The binder covers a mostly helical surface, lined with tyrosines, glutamates and isoleucines, on a putative host cell surface-exposed lipoprotein from Mycobacteriaceae that contains an Ltp-like HTH domain. It is an 87-residue minibinder that meets this surface with helices 1 and 3. All structures and changes in binding described here are computed, not measured.

Target sequence: MSPASQQNAVRKAQEYLAISAFSRSGLIGQLEYEGFSTADATFAVDSITVDWNEQAVEKAQEYLSISAFSPQGLVEQLEYEGFTPSQAAYGVSIAYQ

Starting binder, the first working design: DDKRAFFRIQGVLLRLLELFRELAEGPPSTETKAELLVDIEDLFDEADEAISAIENDDDREVKKELVKKLREKVREILEEFEEEEED

Predicted structure:
Amino acid sequence: MSPASQQNAVRKAQEYLAISAFSRSGLIGQLEYEGFSTADATFAVDSITVDWNEQAVEKAQEYLSISAFSPQGLVEQLEYEGFTPSQAAYGVSIAYQ
Amino acid sequence: DDKRAFFRIQGVLLRLLELFRELAEGPPSTETKAELLVDIEDLFDEADEAISAIENDDDREVKKELVKKLREKVREILEEFEEEEED
Repeated sequence: MSPASQQNAVRKAQEYLAISAFSRSGLIGQLEYEGFSTADATFAVDSITVDWNEQAVEKAQEYLSISAFSPQGLVEQLEYEGFTPSQAAYGVSIAYQ
Repeated sequence: DDKRAFFRIQGVLLRLLELFRELAEGPPSTETKAELLVDIEDLFDEADEAISAIENDDDREVKKELVKKLREKVREILEEFEEEEED
């Protein structure tokens, strides 16, 4: 768990946020998939200022651009991606406006 | 297990966008272009493999459509370079 490993985890997290929206737990999981330890991944994600409600909105819009979802189906999909129930409901409510 | 496939697909997306960013900095040399095309095809093959591992039918179809759209985007970018070379 070197300082360089933590810095690389932060950089990688920022790279992923630039290409897609993530839940907090989903971004941590993505970094773990890349080979970062849970500690480094958690540190990196929590050190970045992220609006997780806005991430849920962006993810909902991404899914709607690709396929048709019912509002409840989209809420369930966002929860599967790791958003909290309140974040998922918020994201869907905004994306359907 | 389906979540691992999703992580793999998102990693492929990141690597594809890194290659697109490199292409956007200017027309590559012929050798660099050929290397990028091989890398892009390898990335799409990896995405297809990850999609085939998704057990949920609806989730698999959503990811298939995403990759299809990305393939179309790659073709549009490559066609743009071909038009510039013809001038």

From what the model says, K3I/F7D likely diminishes binding. In helix 1 of the working design, K3 rests on target Y80 and F7 lies across target G29, Q30 and Y33. The variant has no reliable pose to compare. Replacing a well-packed ring with a short, charged side chain is a plausible cause, though K3I may contribute.

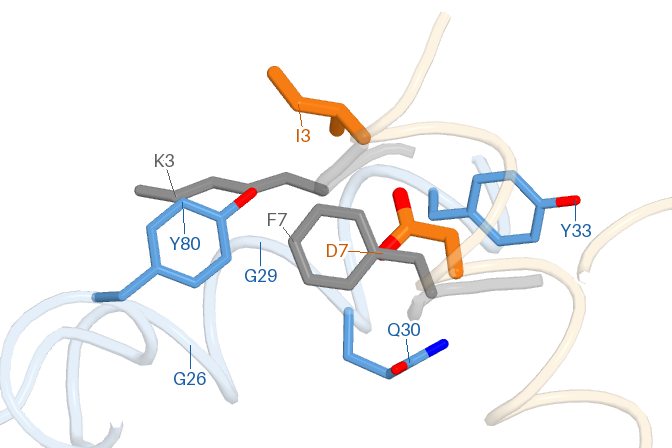
K3I/F7D laid onto the earlier pose near target G29, Q30, Y33 and Y80, with old side chains gray, new ones orange and target residues blue. Each close-up shows one of several predicted models, with close polar atoms joined by dashes; the text counts only contacts that most of the models share.

In the E65L/I77A variant, the binder's predicted hold on the target is stronger. Both sites are in helix 3. Position 65 lies against target I66 before and after, and leucine probably suits that nonpolar neighbor better than glutamate. Binder position 77 has no consistent contact either way, and its share is unknown. Both mutations are kept.

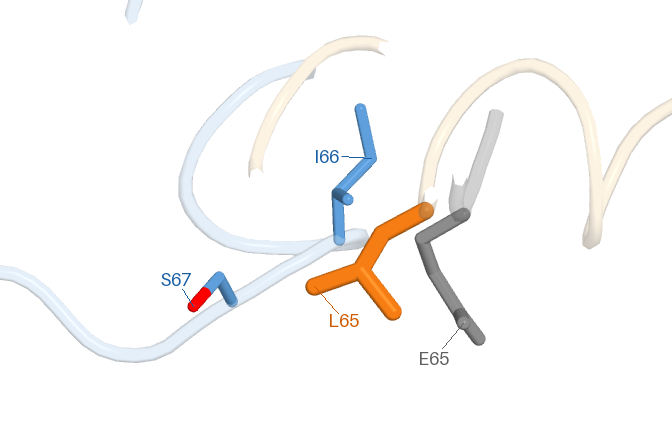
E65L beside target I66 and S67.

If D59R is tested, it is predicted to come out ahead of the working design. This helix 3 position trades a hydrogen bond to target Q77 for packing on Y80. Binder K3 also gains hydrogen bonds with Y80, and F6 reaches target E81. The longer side chain, and the removal of a negative charge from this acidic region, may both help. D59R is carried forward.

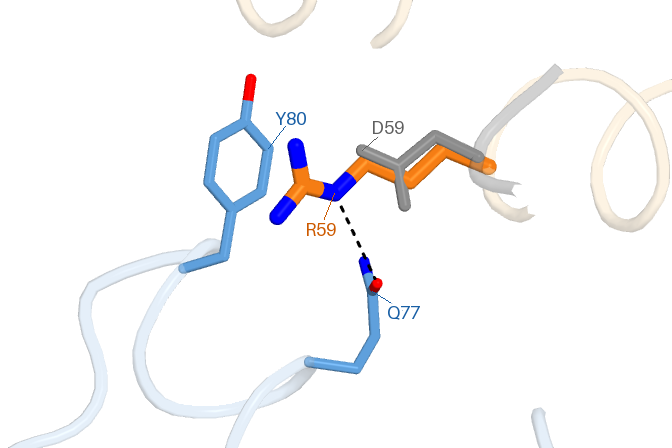
D59R with target Q77 and Y80.

Predicted affinity after K3W/Q10A is essentially unchanged. The tryptophan gives up the lysine's contacts with target Y80 and settles against G26, E81 and G82. Further along helix 1, alanine keeps the glutamine's contact with target F22 and adds Y16. Gains and losses may cancel, and neither mutation is kept.

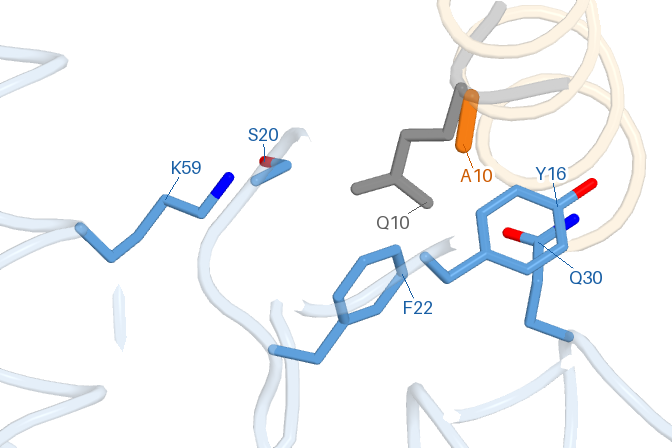
Q10A among target Y16, S20, F22 and Q30.

The model suggests that F7Y/R59Q enhances binding. Tyrosine preserves the ring's packing on target G29, Q30 and Y33, along with the backbone hydrogen bond to Q30. Glutamine stays on target Y80 and restores the hydrogen bond to Q77. Binder K3 lets go of Y80, while K63 gains a hydrogen bond to target Y63 and a salt bridge with E81. This polar network may explain the gain, but neither mutation can be credited alone. Both join the working design.

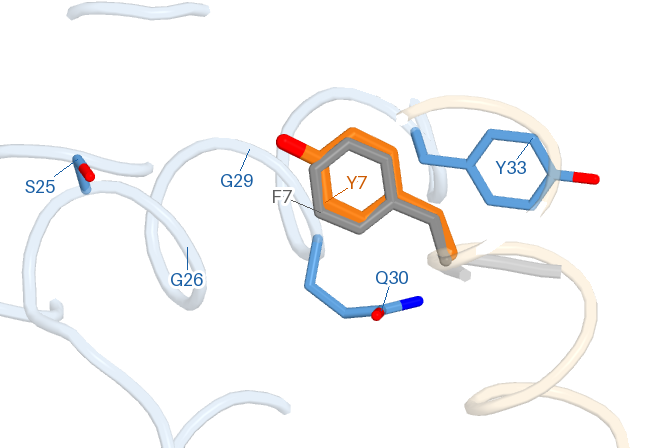
F7Y against target G26, G29, Q30 and Y33.

With F6L/L65Y, the modelled hold on the target is much weaker. Position 6 still meets target Y80 and position 65 still meets I66, although binder L13 and L66 lose contacts with target I19 and E62. These changes do not readily explain so large a drop, and the pair is discarded.

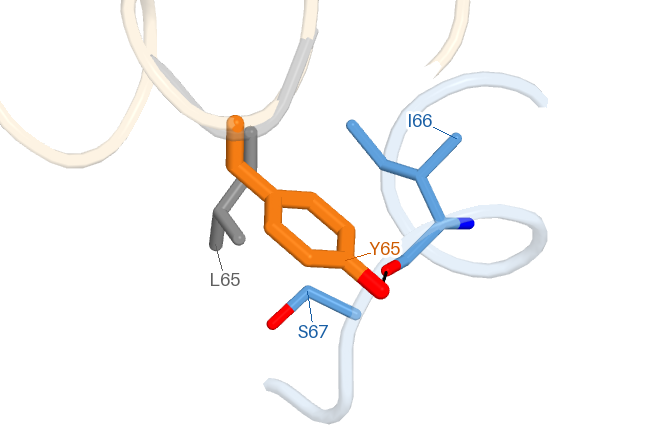
L65Y next to target I66 and S67.

Put to the test, Q59L/V62M is expected to fall far behind the working design. Leucine cannot make the glutamine's hydrogen bond to target Q77 and only grazes Y80. Methionine keeps the valine's contact with target Y63 and adds E62, but the salt bridge from binder K63 to target E81 disappears. Disruption of this polar cluster is a likely cost.

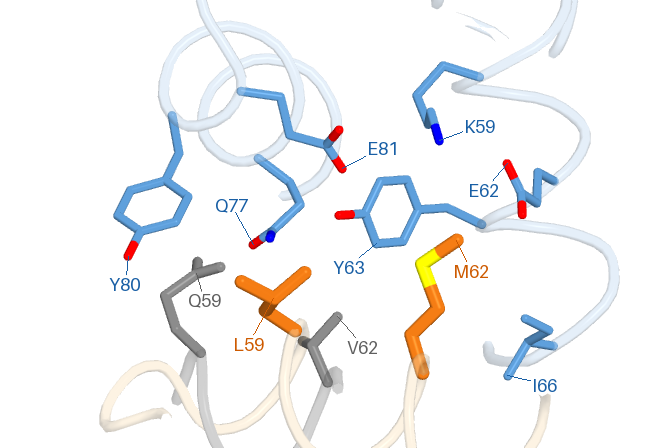
Q59L/V62M facing target E62, Y63, Q77, Y80 and E81.

Computed affinity after D2F/Q10L is sharply reduced. Position 2 hardly reaches target Y80 with either side chain, so the new ring gains little. Leucine at 10 leaves target F22 for Q30, and binder R4 comes off target Y33. A branched, nonpolar side chain may fit this partly polar site poorly, though its effect is not isolated.

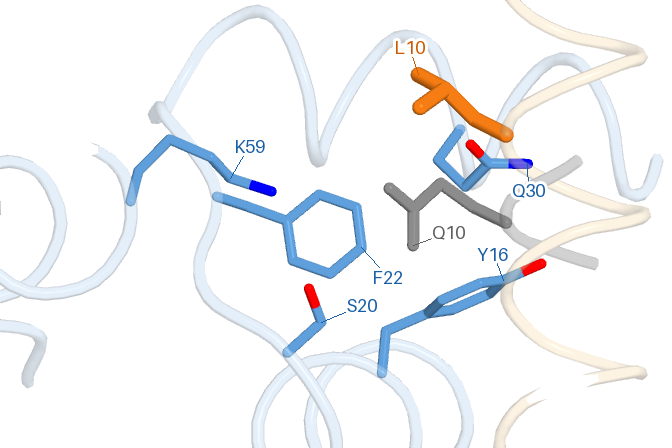
Q10L near target Y16, S20, F22 and Q30.

According to the model, L13I/Q59R likely weakens binding. Isoleucine loses the contact that L13 makes from helix 1 to target I19. Arginine retains the glutamine's links to target Q77 and Y80 and adds a hydrogen bond to the E76 backbone. The loss at I19 may outweigh this, or arginine may improve on aspartate yet still fit less well than glutamine.

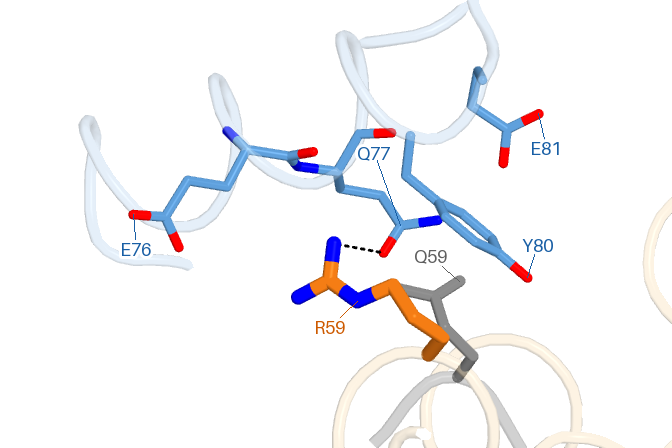
Q59R with target E76, Q77, Y80 and E81.

In the R4K/Q59F variant, the predicted grip is looser. Lysine only brushes target Y33, on which the arginine packs. Phenylalanine lies against target Q77 and Y80 but cannot supply the glutamine's hydrogen bond. Either loss could account for the result, and the working design stands.

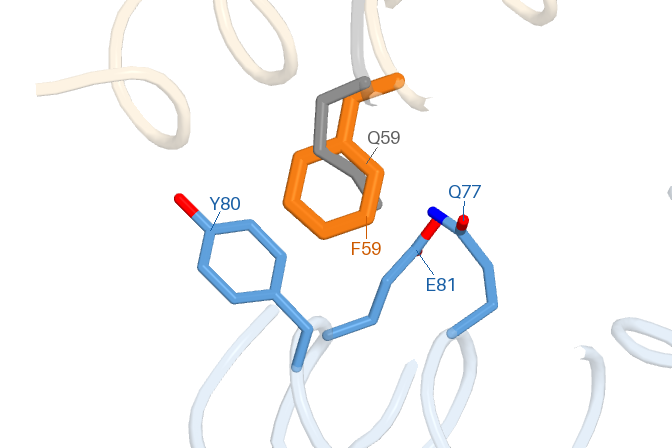
Q59F beside target Q77, Y80 and E81.

If tested, L17F/L66K should finish ahead of the working design, by the model's estimate. Position 17 stays on target I19, now with a broader ring. In helix 3, L66 packs on target E62, Y63 and I66; lysine keeps the I66 contact and forms a salt bridge with E62, despite the like charge of target K59 nearby. Binder Q10 also gains a hydrogen bond to target S20. Lysine's nonpolar stem and charged tip appear well matched to this site, though F17 may share the credit. Both are adopted.

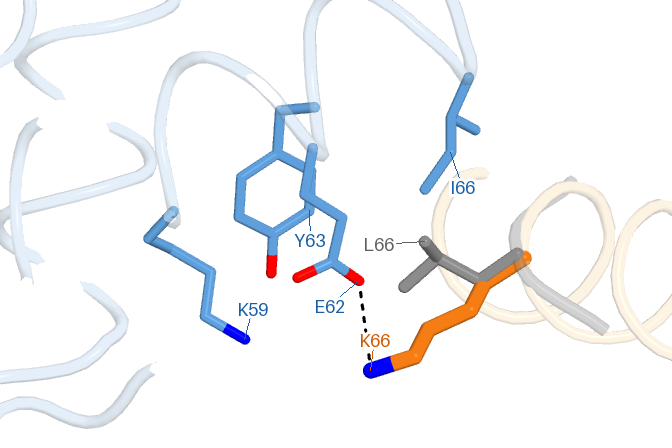
L66K among target K59, E62, Y63 and I66.

Predicted affinity after K69Y stays about the same. The helix 3 lysine hydrogen-bonds to the side chain and backbone of target S65. Tyrosine instead packs on target I66, while binder L65 loses its contact there. This looks like an even exchange, and the lysine stays.

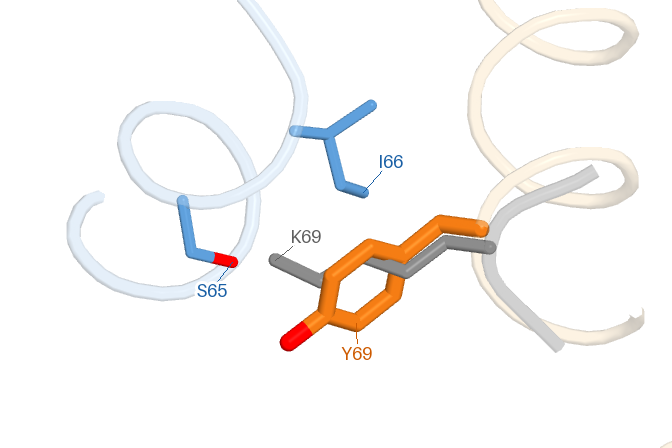
K69Y beside target S65 and I66.

From the model's account, F17K/E22K likely diminishes binding. Lysine at 17 abandons target I19 for a salt bridge with E62, and binder L13 also slips off I19. Binder position 22 makes no lasting contact with either charge. The new ion pair apparently fails to repay the lost nonpolar packing.

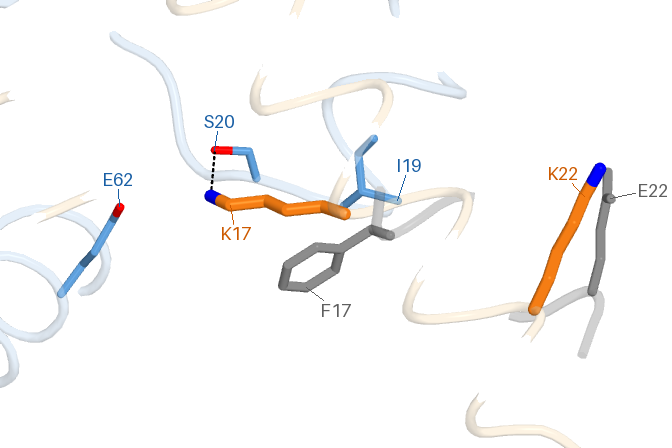
F17K/E22K near target I19, S20 and E62, with the old binder laid onto the new pose.

In the K3R/Q59P variant, the computed hold is far weaker. Arginine loses the hydrogen bond that K3 now makes to the backbone of target Y80. Proline gives up the Q77 hydrogen bond and the Y80 packing, and binder K63 loses its links to target Y63 and E81. Proline may also distort helix 3.

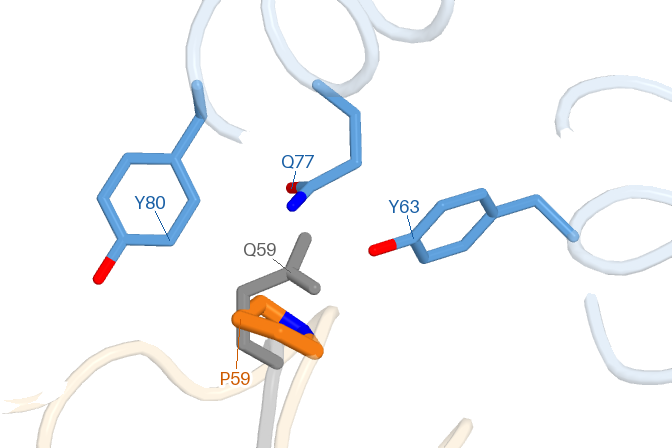
Q59P near target Y63, Q77 and Y80, with the old binder laid onto the new pose.

A test of D58H/F81V is predicted to leave it about level with the working design. Neither helix 3 position starts with a regular target contact. Histidine merely skims target F69 and Q77, and valine makes no steady contact, which fits the neutral result. Neither is kept.

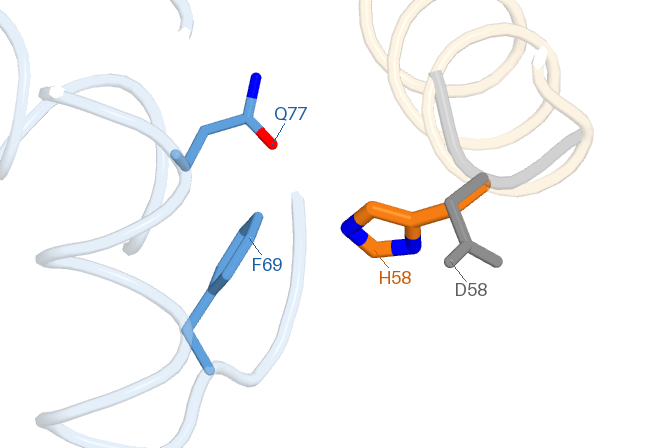
D58H near target F69 and Q77.

Modelled affinity after L37I is effectively unchanged. This conservative mutation sits in helix 2, where neither side chain engages the target, and it is not carried forward.

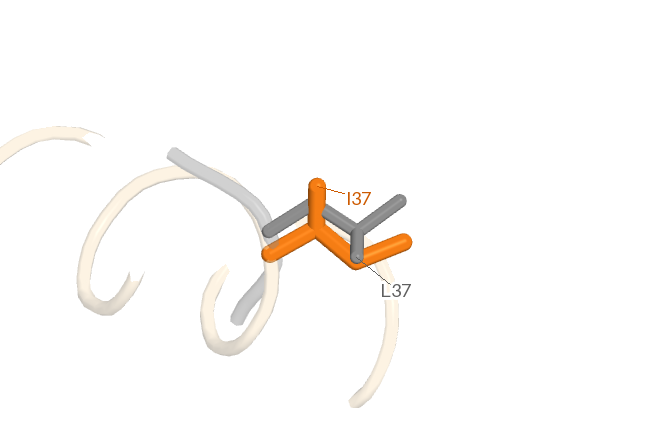
L37I, with no target residue close enough to be drawn.

The best design carries F7Y/L17F/D59Q/E65L/L66K/I77A. It is predicted to bind far better than the starting binder, with a confidently modelled interface.

Final binder: DDKRAFYRIQGVLLRLFELFRELAEGPPSTETKAELLVDIEDLFDEADEAISAIENDDQREVKKLKVKKLREKVREALEEFEEEEED

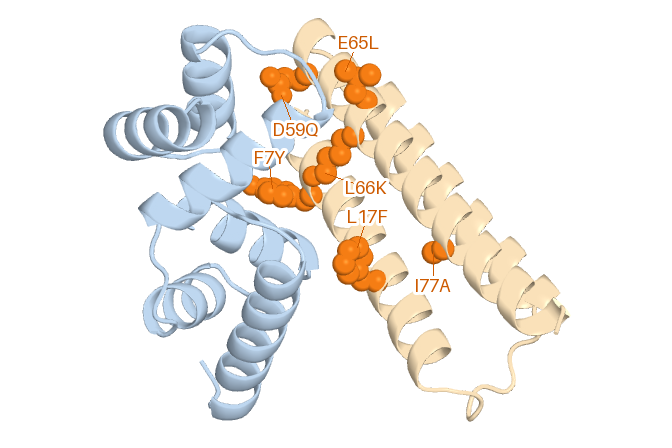
The whole final complex, with the target pale blue, the binder pale orange and side chains that differ from the start as orange spheres.

Along helix 1, the predictions favor an aromatic ring at 7 over target G29, Q30 and Y33, with arginines at 4 and 8 also on Y33, and phenylalanine at 6 on Y80. They favor nonpolar cover for target I19 from binder L13, L14 and F17, with Q10 beside target S20 and F22.

Along helix 3, they favor glutamine at 59, bonded to target Q77 and resting on Y80, valine at 62 on target Y63, leucine at 65 on target I66, and lysines at 63 and 66 paired with target E81 and E62. Binder positions 37, 58, 69 and 81 tolerate the substitutions tried.

The predictions argue against charge at 7 or 17, against leucine, phenylalanine or proline at 59, and against the pairs F6L/L65Y and D2F/Q10L. Each of these warnings comes from a double mutation, so the blame on any single residue remains an inference.